# Reading a minibinder's interface with glycine cleavage system protein H

The target sequence comes from Paenibacillus glycine cleavage system protein H: MKDHEETIEESVELESDAMYWIRDEGTHAVIGLTEAALERWGMILFIELPEVGVILTEGEYMGLVETAEREIDVFAPMSGKVSSVNLLLERSTELLYMSPTGKGWLIRVEK

The starting design is a helical minibinder of 87 residues: RRRRSREEERRESRRRILPVQLEMRGIYLRYRDLALANPEEAERYVEEMQAELFELIDSTPGLTPEEKEVLRNWAIVLGEEILRAAA

In silico complex, binder last:
Amino acid sequence: MKDHEETIEESVELESDAMYWIRDEGTHAVIGLTEAALERWGMILFIELPEVGVILTEGEYMGLVETAEREIDVFAPMSGKVSSVNLLLERSTELLYMSPTGKGWLIRVEK
Amino acid sequence: RRRRSREEERRESRRRILPVQLEMRGIYLRYRDLALANPEEAERYVEEMQAELFELIDSTPGLTPEEKEVLRNWAIVLGEEILRAAA
């Protein structure tokens, strides 16, 4: 049992952990996977991302994650036009784990 | 046409590396269990696991140099995961 000195239980109303993080860069935003997503989904072996120029609407299907156990649909956490895609992830999904908020970003969108 | 752009190349690469990744996951899970059961030996288990993983990668025919590099990076990630889990 891992009890913290500060009691967490009164604030423990656990919700679904956010699966995506968004970094606001003004006219653009960068989107990636949170550590919670990485833990919940397991080892991500492959990820498909939208192409540059695609216009996304919040909640819209935008890609696919393949793990050892299943395929998981990825949905846009915000609306925007894809301005760049992290092509390193096409072959190096280990970057999601090595640098989730740095080199492990997924896409950049123009608001 | 039988040759598609990037999508077909990604599919072919995935077909080559996925079986290796799955085998690496099985090896990783075995060593993770060992390290959790005996945390003071976790660094030794990581070294043993990575030796086994590198042998698997080096002995798998048909992988491109880039595919081998991806798999070697995974071996590093899996070692770090074990050390984190056993800490």

The site on the target includes a largely hydrophobic stretch, Gly42, Met43, Ile44, Leu45 and Phe46, which runs from a loop into a strand. Glu39, Glu66, Ala68 and Glu69 lie around it. A mostly helical segment from Glu90 to Met98 adds both charged and nonpolar side chains.

Every structure and outcome here is a computational prediction, not a laboratory measurement. Each variant makes a single mutation in the template, meaning the best design so far, and is compared with it.

## Binder helix 3

Is Val70 to Arg a favourable change for binding? No, it is predicted to be unfavourable. A small hydrophobic side chain becomes long and charged, but neither design can be placed reliably on the target, so contacts cannot explain the result.

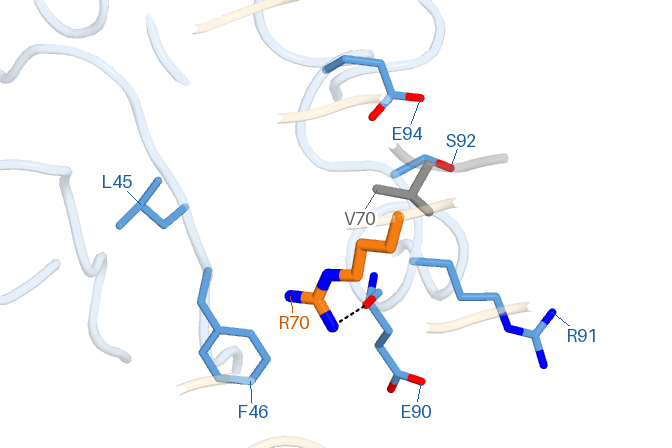
Binder Val70 (gray) to Arg (orange), with target residues in blue, including Leu45, Phe46, Arg91 and Glu94. Here and below, any dashes link polar atoms that lie close in one sampled model; the text goes by what most predictions agree on, which may be fewer bonds.

Does Trp74 to Tyr tighten or loosen the modelled complex? It loosens it. Tyrosine stays aromatic but offers less surface to bury, which may matter, although the binding geometry remains uncertain.

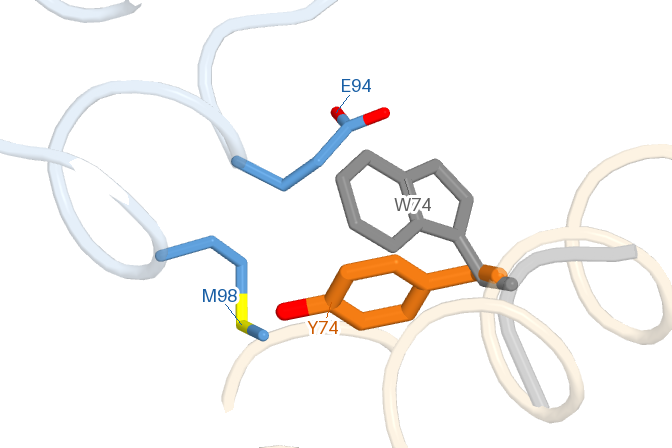
Trp74 to Tyr with target Glu94 and Met98, the old binder laid onto the new pose.

Could Val77 to Tyr give the binder a tighter hold? No, the predicted hold is looser. The ring may be too bulky for valine's place, but there is no dependable pose to check this against.

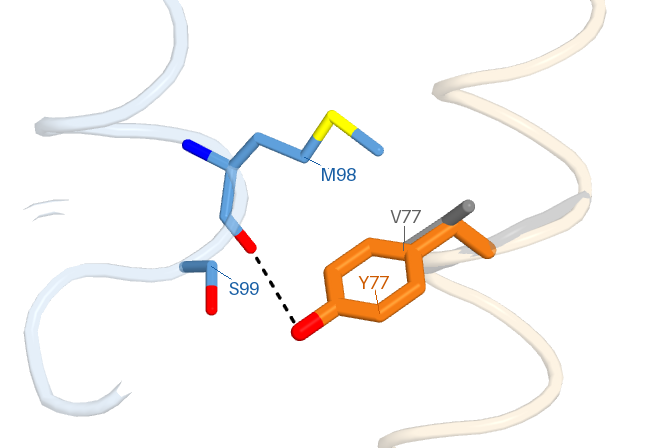
Val77 to Tyr with target Met98 and Ser99, the old binder laid onto the new pose.

Does the Asn73 to Lys variant bind more tightly than the template? No, computed binding is weaker. A short neutral amide gives way to a flexible positive charge. With the placement still unresolved, the cause is unclear.

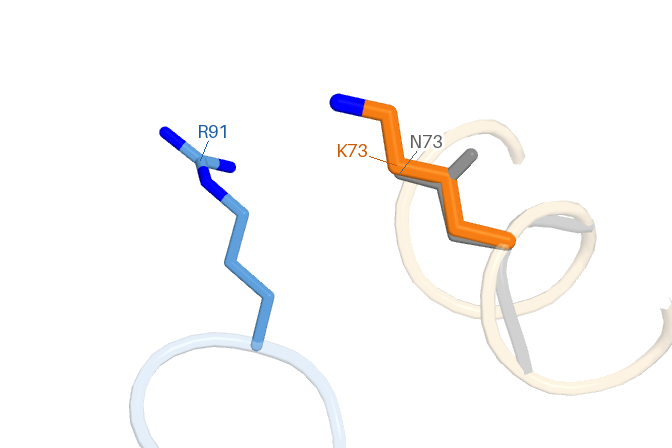
Asn73 to Lys with target Arg91, the old binder laid onto the new pose.

## Binder helix 1

Does the Leu18 to Gly variant hold the target more tightly? Seemingly not; its predicted grip loosens. Neither design docks convincingly, though glycine removes hydrophobic surface and tends to destabilize helices. The starting design remains the template.

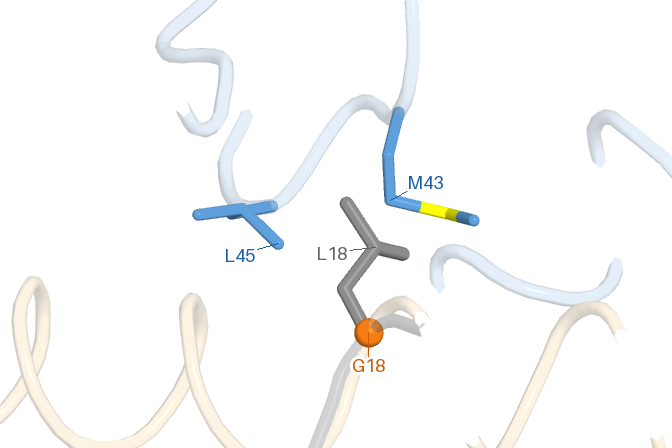
Leu18 to Gly with target Met43 and Leu45, the old binder laid onto the new pose.

What does Arg10 to Leu do to predicted affinity? It raises it greatly. The binder now takes a well-defined position, with Leu10 against target Glu90 and Arg91. Charged side chains have hydrocarbon stems that leucine can lean on, whereas arginine may have been repelled by target Arg91. This variant becomes the template.

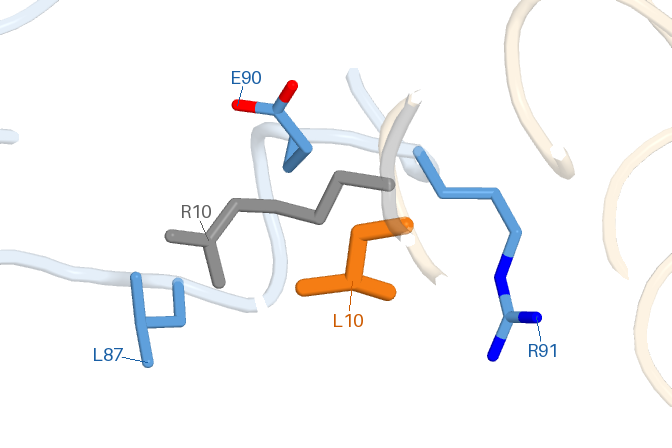
Arg10 to Leu with target Leu87, Glu90 and Arg91, the old binder laid onto the new pose.

Is Leu10 to Gln a favourable change? No, it is predicted to be strongly unfavourable. The pose that sets Leu10 against target Glu90 and Arg91 gives way to an uncertain one. Since glutamine is neutral, removing arginine's charge appears insufficient: leucine's nonpolar surface probably matters too. Leu10 stays.

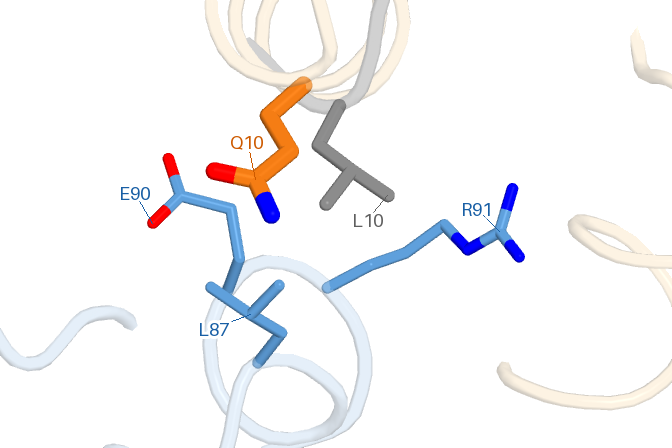
Leu10 to Gln with target Leu87, Glu90 and Arg91, the variant laid onto the template's pose.

## Around target Met43, Leu45 and Phe46

Does Arg25 to His, in helix 1, tighten or loosen the modelled complex? It tightens it substantially. Both residues touch target Met43 and Ala68, and histidine gives up a salt bridge to target Glu69. Meanwhile, binder Trp74 gains contact with target Ile44 and Leu45, and binder Glu81 with target Met43. The shorter side chain may let helix 3 settle closer, outweighing the lost charge pair. His25 joins the template.

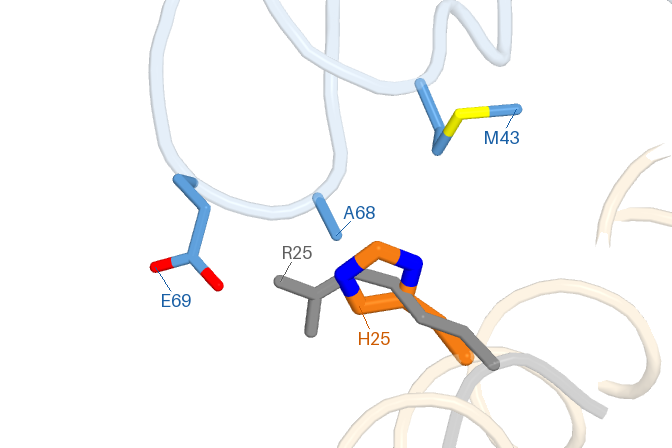
Arg25 to His with target Met43, Ala68 and Glu69.

Could Leu78 to Phe, in helix 3, give a tighter hold? No, the predicted hold stays similar. Either hydrophobic side chain rests on target Met43. Changes elsewhere may cancel: binder Asn73 gains a hydrogen bond to target Glu94, for example, while binder Ser13 loses its bond to target Arg91. The template keeps Leu78.

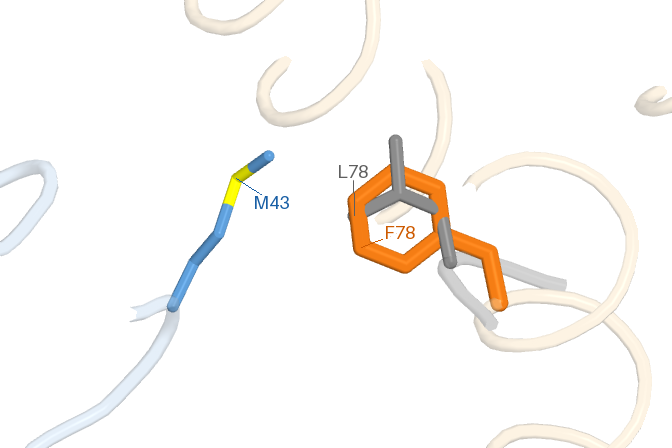
Leu78 to Phe with target Met43.

Does the Gln21 to Phe variant bind more tightly than the template? No, predicted binding is far weaker. Gln21, in helix 1, lies against target Leu45, but with phenylalanine the binder has no reliable placement. Even beside a hydrophobic partner, a rigid ring may not fit where a flexible glutamine does.

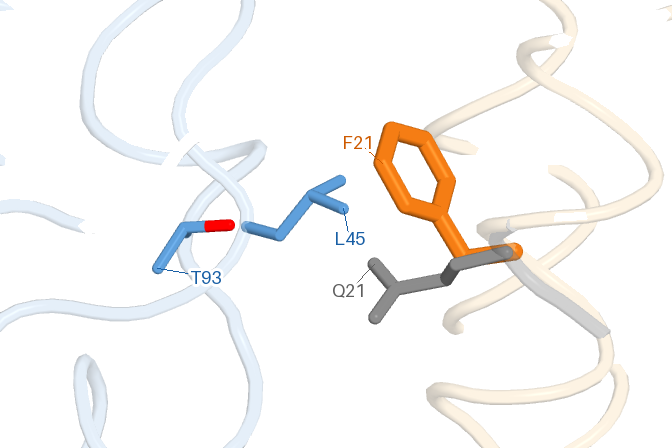
Gln21 to Phe with target Leu45 and Thr93, the variant laid onto the template's pose.

Does the Leu22 to Pro variant hold on more tightly? Seemingly not; its computed grip loosens sharply. Leu22 meets target Leu45, while proline finds no consistent partner. Binder Trp74 also loses target Leu45, and binder Glu81 loses target Met43. Proline cannot donate a backbone hydrogen bond, so a distorted helix 1 could explain the wider damage.

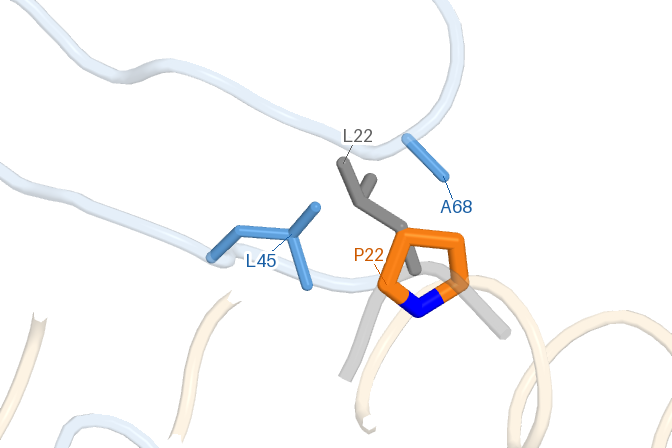
Leu22 to Pro with target Leu45 and Ala68.

What does Arg14 to Ile, also in helix 1, do to predicted affinity? It lowers it greatly. Isoleucine keeps the contact with target Phe46 but cannot replace arginine's salt bridge to target Glu66. Nearby binder residues also lose contacts with target Leu87, Glu90 and Arg91, so charge may be only part of the explanation. The template is unchanged.

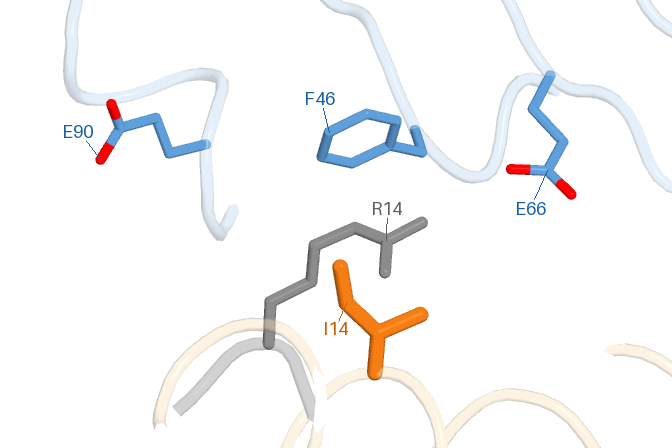
Arg14 to Ile with target Phe46, Glu66 and Glu90.

## The far end of binder helix 3

Is Arg84 to Asn a favourable change? No, the prediction is strongly unfavourable. Arg84 lies along target Glu39 and forms a salt bridge with it. The short, neutral asparagine makes no lasting contact, and the binder adopts a different pose, suggesting that arginine helps orient this template. Arg84 stays.

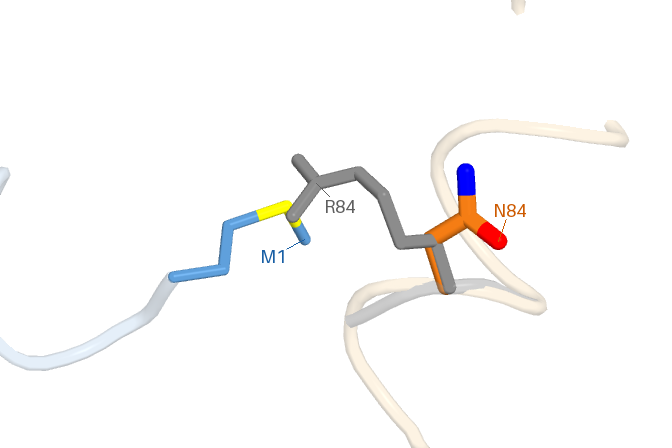
Arg84 to Asn with target Met1, the old binder laid onto the new pose.

Does Glu81 to Met tighten or loosen the modelled complex? It tightens it considerably. Where glutamate touches target Met43, methionine nestles against target Gly42 and Tyr97. A flexible nonpolar chain plausibly suits that glycine and aromatic ring, and it removes a negative charge facing an acidic target.

Helix 1 contacts shift too. Binder Arg6 gains a salt bridge to target Glu90, binder Gln21 reaches target Met43 and binder His25 reaches target Glu69, while binder Leu10, Arg11 and Ser13 give up some contacts. Met81 is carried forward.

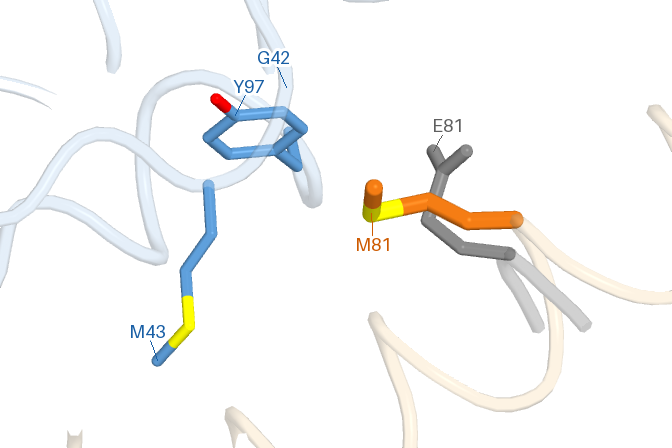
Glu81 to Met with target Gly42, Met43 and Tyr97.

## Across binder helices 1 and 3

Could His25 to Tyr give a tighter hold? No, the expected hold stays similar. Both rings sit against target Met43, Ala68 and Glu69. Tyrosine adds a hydrogen bond to that glutamate, but such a bond may merely replace one with water. The template keeps His25.

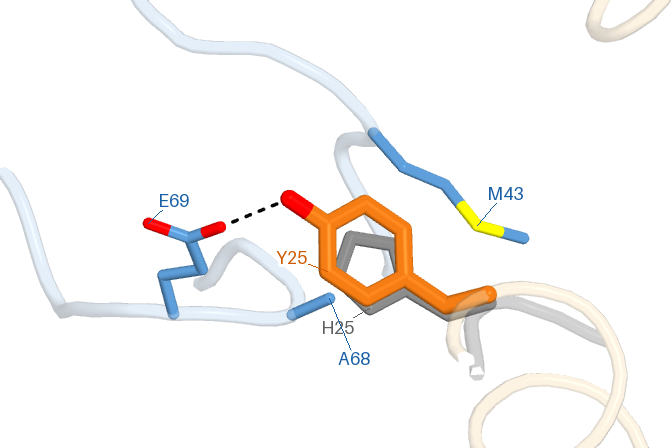
His25 to Tyr with target Met43, Ala68 and Glu69.

Does changing the binder's own Glu69 to Thr make it bind more tightly? No, predicted binding is essentially unchanged. Neither side chain at this helix 3 position consistently reaches the target, which probably explains the indifference. The glutamate stays.

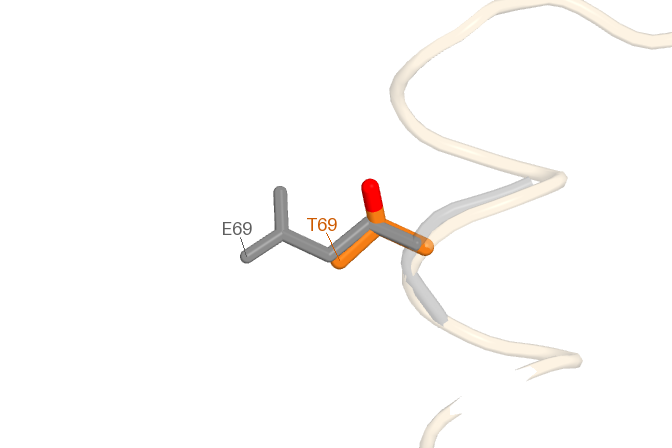
Binder Glu69 to Thr, with no target residue close enough to draw.

Does the Arg6 to Lys variant hold on more tightly? Seemingly not; its modelled grip stays similar. Lysine keeps the positive charge near the start of helix 1 but loses the salt bridge to target Glu90. That pairing appears dispensable, though the template retains Arg6.

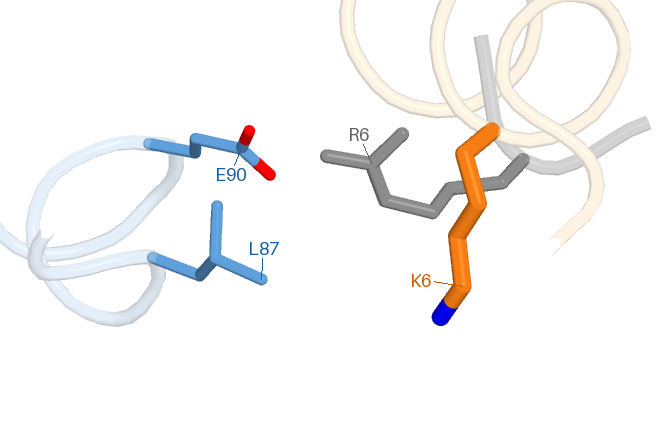
Arg6 to Lys with target Leu87 and Glu90.

What does Trp74 to His do to predicted affinity? It lowers it steeply. Tryptophan spans target Met43, Ile44, Thr93, Glu94 and Tyr97, whereas histidine reaches only Met43 and Glu94. Binder Gln21 and His25 also lose target Met43, and binder Val70 loses target Glu94. As with tyrosine earlier, the ring is probably too small to bridge the site.

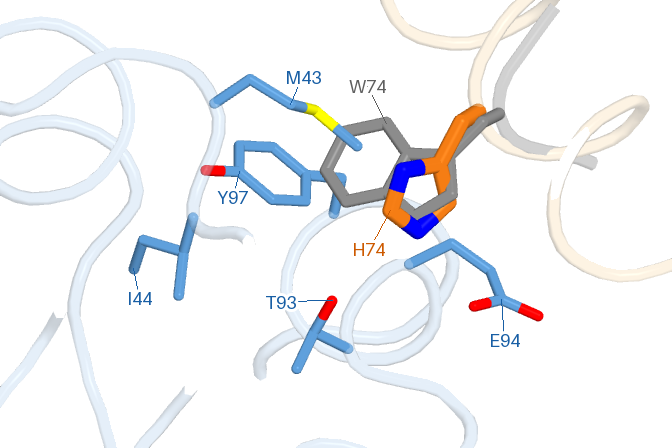
Trp74 to His with target Met43, Ile44, Thr93, Glu94 and Tyr97.

## The whole interface

The best design of the series combines Arg10 to Leu, Arg25 to His and Glu81 to Met. It ranks far above the start and has a confidently predicted interface.

Its sequence is: RRRRSREEELRESRRRILPVQLEMHGIYLRYRDLALANPEEAERYVEEMQAELFELIDSTPGLTPEEKEVLRNWAIVLGEMILRAAA

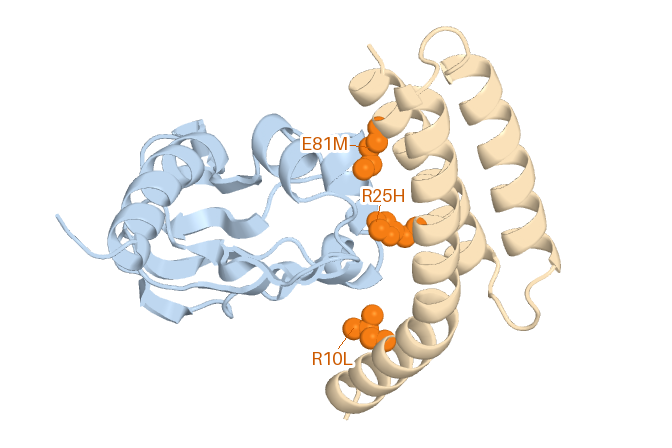
The final complex, with the target pale blue, the binder pale orange and side chains that differ from the start as orange spheres.

The predictions favour a binder that covers the site with helices 1 and 3. On helix 1, they favour a nonpolar leucine at position 10 against target Glu90 and Arg91, arginine at 14 beside target Phe46, and flexible glutamine at 21 over target Met43 and Leu45. Position 25 suits a ring, either histidine or tyrosine, against target Met43, Ala68 and Glu69.

On helix 3, they favour a broad tryptophan at 74 and a pliable, hydrophobic methionine at 81, both touching target Tyr97. Compact Val70, Asn73 and Val77 together cover target Glu94, Tyr97 and Met98, with the asparagine hydrogen bonding to Glu94. Binder Arg84 is also worth keeping, although its salt bridge, like that of Arg14, appears in an earlier template and is not among the final contacts.

The predictions argue against arginine or glutamine at binder position 10, glycine at 18, a bulky ring at 21, proline at 22 and smaller rings at 74. Larger side chains at 70, 73 and 77 also fare worse, though they are tried only in the starting design. Positions 6, 69 and 78 tolerate the substitutions tried. Overall, the modelled interface favours well-fitted nonpolar surface, while the value of a salt bridge or hydrogen bond depends on where it sits.